User: The target is a bacterial PqqD family protein: MNNQRSVMLGRRGFVLTVAGTFCGVLFSGGRSLYAEIPKIRGIVRDLERDLIEKSRPMRDPSFLCRTAGDKTGLFRKTAGGEQPICRMNRMGRFIWETCNGKNTPREISRLIEQKCAVSHAKAYEDSLPFLVELKNAGAIRI
The starting nanobody, numbered sequentially like the target, is: DVQLVESGGGLVQPGGSLRLSCAASESIFSGATMAWYRQGPGEQRELVAVIVSSGKSAYADSVKGRFTISRDNAKNMVYLLMSNLRPEDTAVYYCNRYSSTPWGQGTQVTVSS

Here is the predicted structure of the unmutated complex.
């Protein structure tokens, strides 16, 4: 059974596969009016990863997580209501909940390992891209 | 969110230098990867340089070695020092969070002999 449930708010996204059950996070990025340079995008991803690895990520209070049935979404509070940011699975929600300013990504991945049939290394490898996505959206602080 | 204000553009001769500034609100700037973009006449807007919150940076090949991006986290400022300017650097320059919208008004840089 496919536990990946992703419905993005835009036209494109990526899928983050998180351990335990088949799941994923799609992030829909609208293409802006500028030409993106793939080399620089990779460099930014690596630099952001370096920053996050040494941090204890903390949820930004302007974001909230809502679960309805099997679906979990991340929303940004605005003056006009709640802006949908992304959908995530149970593992994404767990990562979000452990971003409390007290856990490094390595500690988060150990908590994942304790809850899922996945190695620490795999949990770490899967969780870092999601944490980068959260940081770029402004949903966590480091 | 609120504002990005670019400044420091102008008319400069080939080989000259300019320093662009970007003032951002704390809500935009804090912890963010910041970037400079440019749009030449009739061209798509393109990424020029990025700087992560730690101060590490990366550049488009066309400007590498000539431009330097920097940031002052205490003042919520981003800078672009442009050296050895060429006519093809003529563009409106924009500052923003990396991969974010909307855009400010930008600042015009014109390199003309």

Advisor: Every structure and binding outcome here is a computational prediction, not a measurement.

User: Lys56 to Arg in the binder's CDR2: keep or toss, binding-wise?

Advisor: Either; predicted binding is about unchanged. Both long side chains rest against target Leu47, though binder Arg97 loses its hydrogen bond to the target's Asn136 backbone. The starting sequence remains the working design.

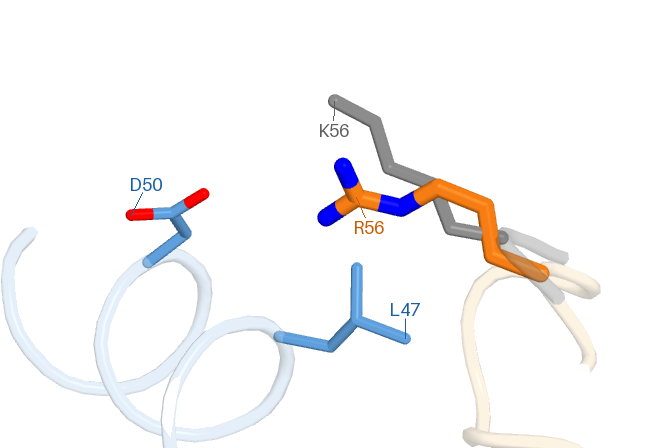
Lys56 to Arg near target Leu47 and Asp50, with the old side chain gray, the new one orange and target residues blue. The close-ups each come from a single predicted structure, whose polar contacts are dashed; the discussion ignores those that don't recur across predictions.

User: Does Thr33 to Tyr in CDR1 improve or worsen binding?

Advisor: It worsens predicted binding greatly. The small threonine hydrogen-bonds to target Glu48, whereas the mutant cannot be placed reliably. The ring may be too bulky here.

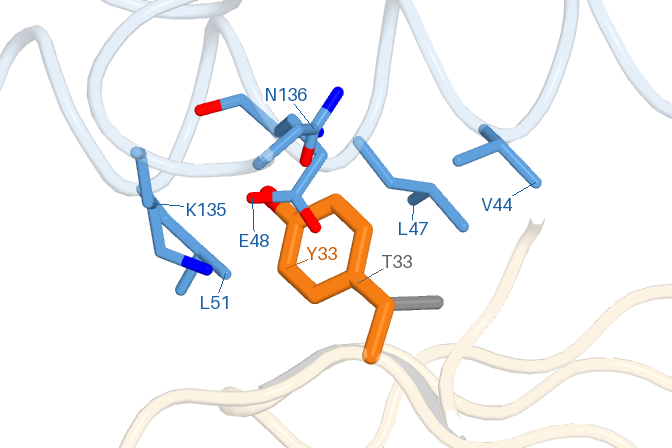
Tyr33 overlaid on the earlier pose, near target Val44, Glu48 and Asn136.

User: Compared with the working design, does Lys56 to Asn improve binding?

Advisor: No, predicted binding is on a par, so lysine stays. Asparagine still touches target Leu47, and binder Arg97 again loses its bond. Positive charge seems unnecessary here.

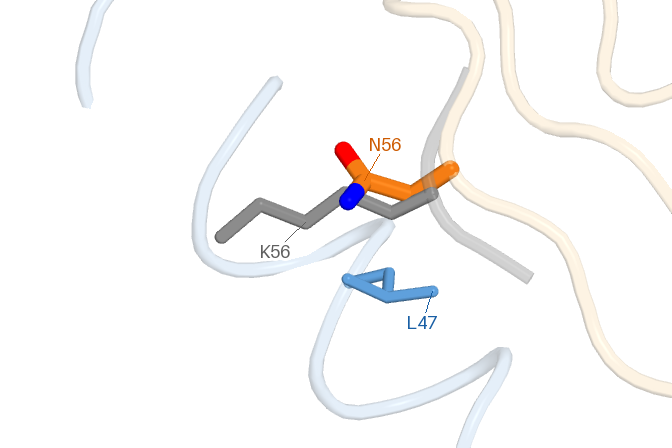
Lys56 to Asn beside target Leu47.

User: Can I order Tyr98 to Met with Ser99 to Leu, in CDR3, without losing binding?

Advisor: No, binding is predicted to drop. Tyr98 hydrogen-bonds to target Glu36 and lies against Val44, while Ser99 hydrogen-bonds to target Tyr34. Both hydroxyls disappear and no dependable pose emerges, but either mutation could be responsible.

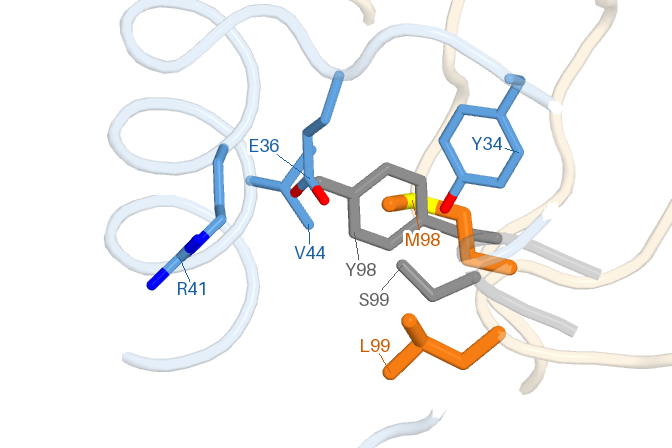
Met98 and Leu99 overlaid on the earlier pose, near target Tyr34, Glu36 and Val44.

User: Is the mutant combining Thr33 to Asn, Lys56 to Leu and Arg97 to Ser going to bind worse?

Advisor: Yes, far worse in the predictions, with no trustworthy pose. The original residues contact target Glu48, Leu47 and the Asn136 backbone, respectively. Position 56 tolerates other substitutions, so suspicion falls on 33 or 97, though neither is isolated.

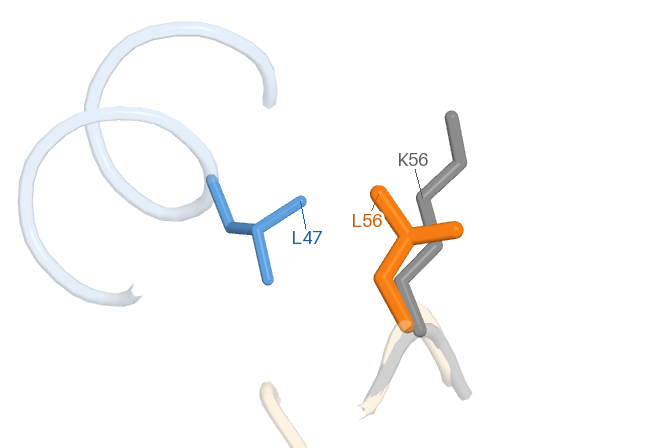
Lys56 to Leu overlaid on the earlier pose, beside target Leu47.

User: Ser54 to Ala in CDR2: keep or toss?

Advisor: Either; computed binding hardly moves, and serine stays. Both touch target Leu51, so the hydroxyl appears dispensable. Binder Arg97 once more loses its bond without evident cost.

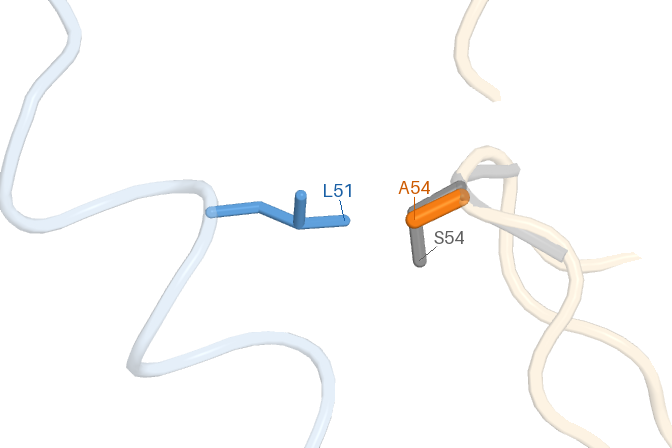
Ser54 to Ala beside target Leu51.

User: Can you tell me whether Tyr98 to Gly helps or hurts?

Advisor: It hurts predicted binding, and the pose becomes uncertain. Glycine offers neither a ring for target Val44 nor a hydroxyl for Glu36. This mutation stands alone, suggesting the tyrosine itself matters.

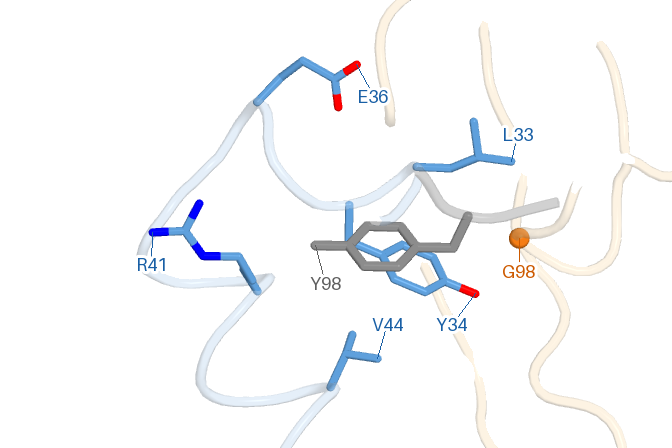
Tyr98 to Gly near target Glu36, Arg41 and Val44.

User: Does Thr33 to Trp with Ser99 to Gly improve on the working design?

Advisor: No, predicted binding declines sharply, and no reliable complex emerges. The side chains bonding to target Glu48 and Tyr34 are both replaced. Position 33 is the likelier cause, given tyrosine's result there, but the pair cannot establish that.

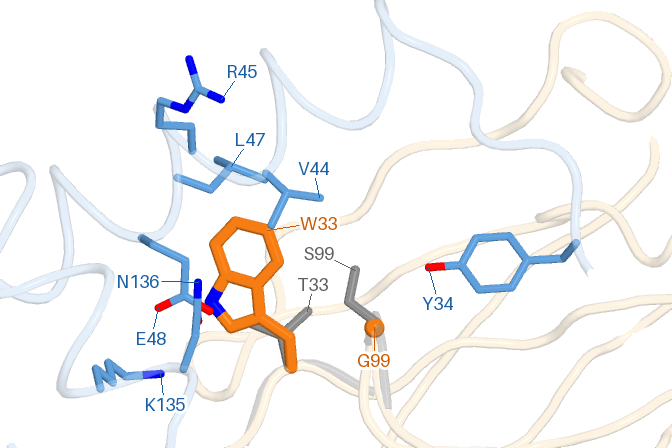
Trp33 and Gly99 overlaid on the earlier pose, near target Tyr34, Glu48 and Asn136.

User: Can I order Val50 to Leu in CDR2 without worrying about binding?

Advisor: Yes, binding is expected to improve, and this becomes the working design. Valine touches Ile40 and Val44 on a target helix; the longer leucine meets Ile43 and Val44, and the pose shifts. Binder Thr33 trades target Glu48 for hydrogen bonds with Asn136, binder Val52 moves from Leu51 to Glu48, and binder Arg45 loses a backbone bond to Ala35. The gain may reflect this overall reseating.

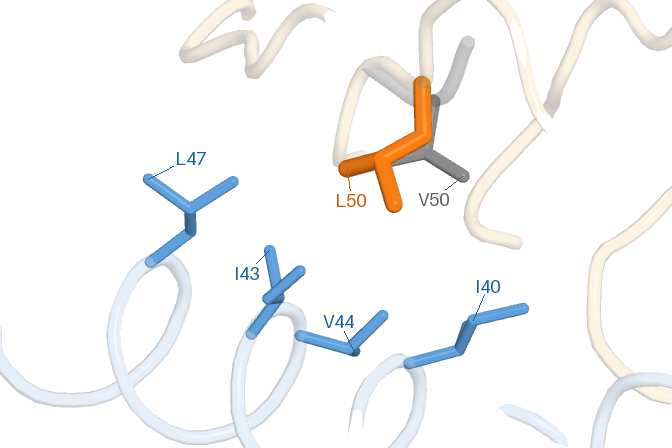
Val50 to Leu near target Ile40, Ile43, Val44 and Leu47.

User: Will Ser100 to Phe in CDR3 bind worse?

Advisor: No, it is predicted to bind better and is carried forward. Serine has no consistent partner, while phenylalanine reaches target Leu26 and Phe27, plausibly burying additional hydrophobic surface.

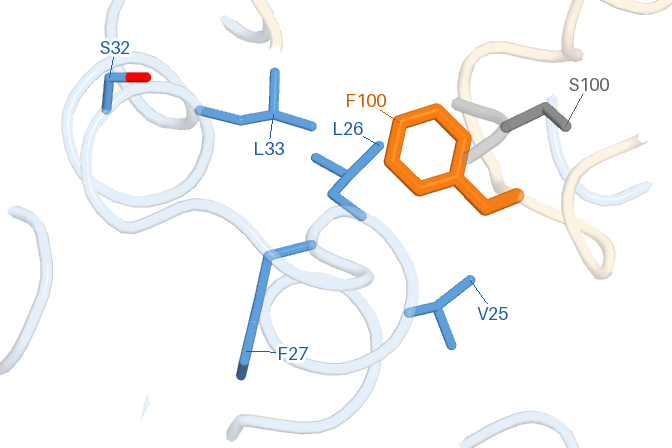
Ser100 to Phe near target Val25, Leu26 and Phe27.

User: Gly31 to Gln in CDR1 with Tyr59 to Phe in CDR2: keep or toss?

Advisor: Keep; modelled binding improves, and both join the working design. Gln31 retains glycine's backbone bond to target Lys135, lies along Lys135 and Arg141, and hydrogen-bonds to the Ile140 backbone. As the pose shifts, binder Tyr37 gains target Ile40 and binder Arg97 leaves Ala137. Neither residue at 59 makes lasting contact, so glutamine is the plausible contributor, though it is not tested alone.

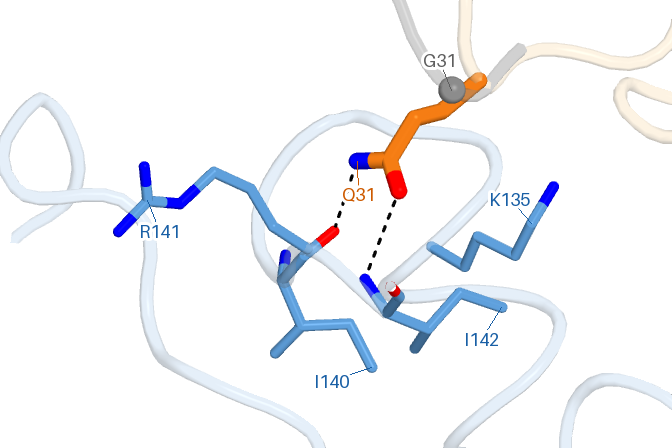
Gly31 to Gln near target Lys135, Ile140 and Arg141.

User: Does Val52 to Leu in CDR2 strengthen or weaken binding?

Advisor: It weakens predicted binding greatly, leaving the pose unresolved. Valine sits against target Leu47 and Glu48, where its compact shape may fit better than a longer side chain.

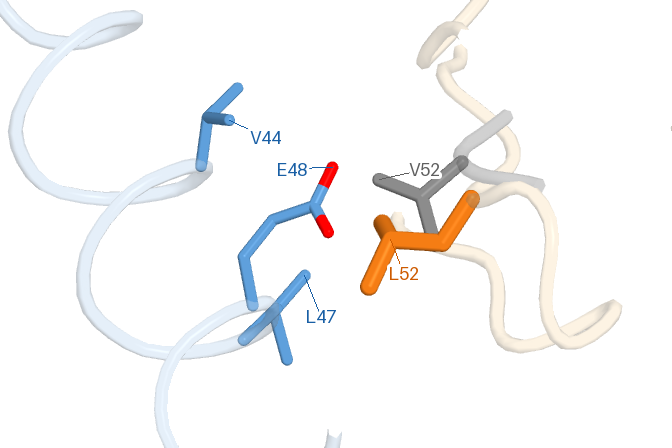
Val52 to Leu near target Val44, Leu47 and Glu48.

User: Against the working design, does Leu50 to Trp improve binding?

Advisor: No, computed binding falls steeply, with no convincing pose. Leucine nestles against target Ile43 and Val44. That patch accommodates valine or leucine, but probably lacks room for a double ring.

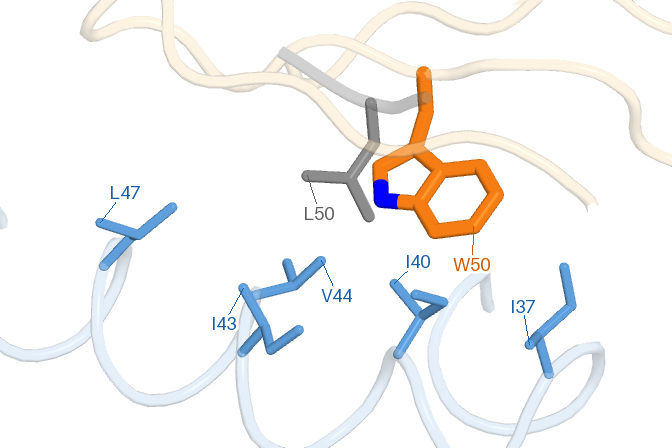
Leu50 to Trp near target Ile40, Ile43 and Val44.

User: Can I order Ile28 to Leu in CDR1, with Ser99 to Gly and Thr101 to Ile in CDR3, without losing binding?

Advisor: Yes, predicted binding improves, and all three enter the working design. Ile28 only grazes target Arg76 and Ala137, whereas leucine settles against Phe63, Arg76 and Gly138. Thr101 brushes target Leu33, while isoleucine presses on Val25. Ser99 has no steady partner by now, and glycine just skims target Phe22. Binder Arg97 gains a bond to the Ala137 backbone, while binder Leu50 loses Val44. Better nonpolar packing may explain the gain, but the credit cannot be divided.

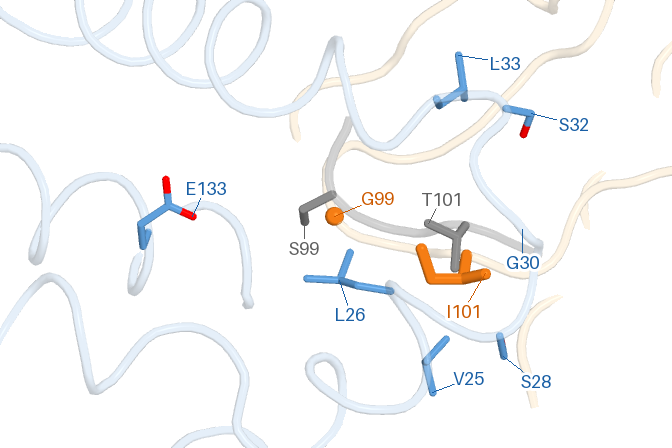
Thr101 to Ile and Ser99 to Gly near target Val25, Leu26 and Leu33.

User: Is Leu28 to Ile with Val52 to Leu and Gly99 to Ser going to bind worse?

Advisor: Yes, much worse by prediction. Ile28 keeps only target Gly138, Ser99 grazes Phe27 and Glu133 instead of Phe22, and Leu52 retains Leu47 and Glu48. The pose shifts, separating binder Tyr37 from target Leu33 and binder Leu50 from Ile43, and breaking binder Lys56's salt bridge to Asp50. Leu52 is already damaging alone, so the two reversions' effects are unclear.

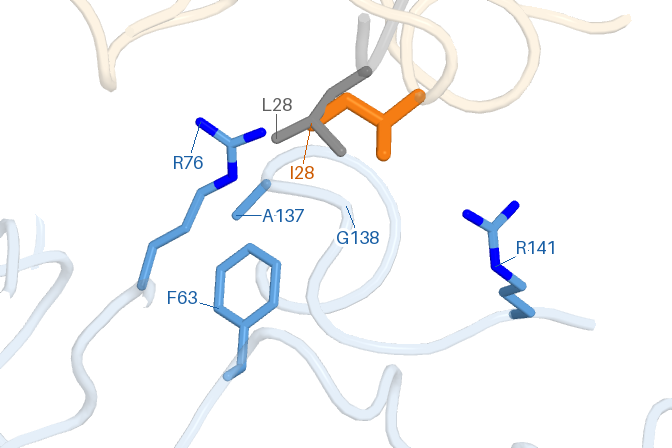
Leu28 to Ile near target Phe63, Arg76 and Gly138.

User: Leu28 to Ile, Val52 to Leu and Ile101 to Thr: keep or toss?

Advisor: Toss; predicted binding is far worse, with no reliable placement. The replaced residues contact the target's Phe63 patch, Leu47 and Glu48, and Val25, respectively. Leu52 again could suffice to explain the loss.

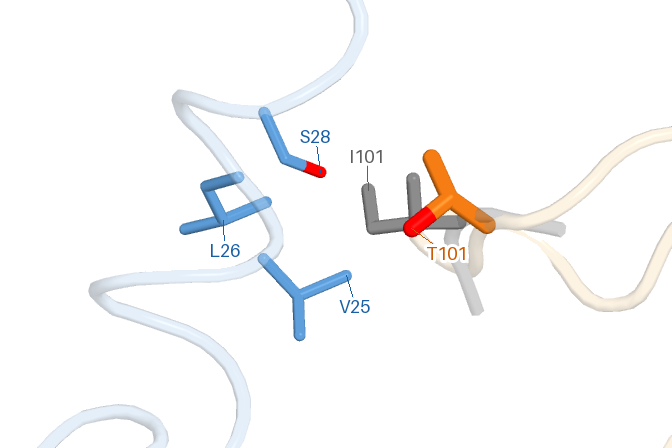
Ile101 to Thr overlaid on the earlier pose, near target Val25, Leu26 and Ser28.

User: Which design comes out best, and what does this target want?

Advisor: The best carries Leu28, Gln31, Leu50, Phe59, Gly99, Phe100 and Ile101. It has a confidently modelled interface and far better predicted binding than the start: DVQLVESGGGLVQPGGSLRLSCAASESLFSQATMAWYRQGPGEQRELVALIVSSGKSAFADSVKGRFTISRDNAKNMVYLLMSNLRPEDTAVYYCNRYGFIPWGQGTQVTVSS

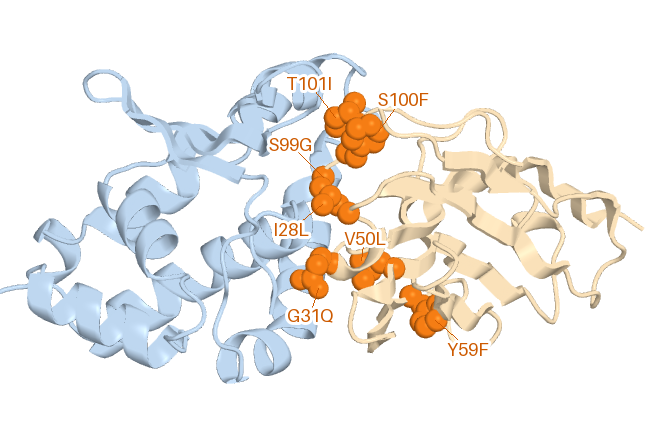
The final complex, with the target pale blue, the binder pale orange and side chains that differ from the start as orange spheres.

The predictions favor modestly sized hydrophobic residues against the target helix spanning Ile40 to Leu51: leucine at binder position 50 and valine at 52. They also favor binder Tyr98, which finally contacts target Ile40, Arg41, Val44 and Asn136 and hydrogen-bonds to Glu133.

Polar contacts come from small binder Thr33, bonding to target Glu48 and Asn136, and from binder Gln31 and Arg97, bonding to the target backbone between Lys135 and Ile140.

Around these, the predictions favor a design with nonpolar Leu28 against target Phe63 and Ile101 against Val25. Phenylalanine at binder position 100 helps when introduced, although its contacts do not persist in the final model. Positions 54 and 56 tolerate the single substitutions tried early on.

The changes the predictions disfavor are large rings at 33 or 50, leucine at 52 and removal of the tyrosine at 98.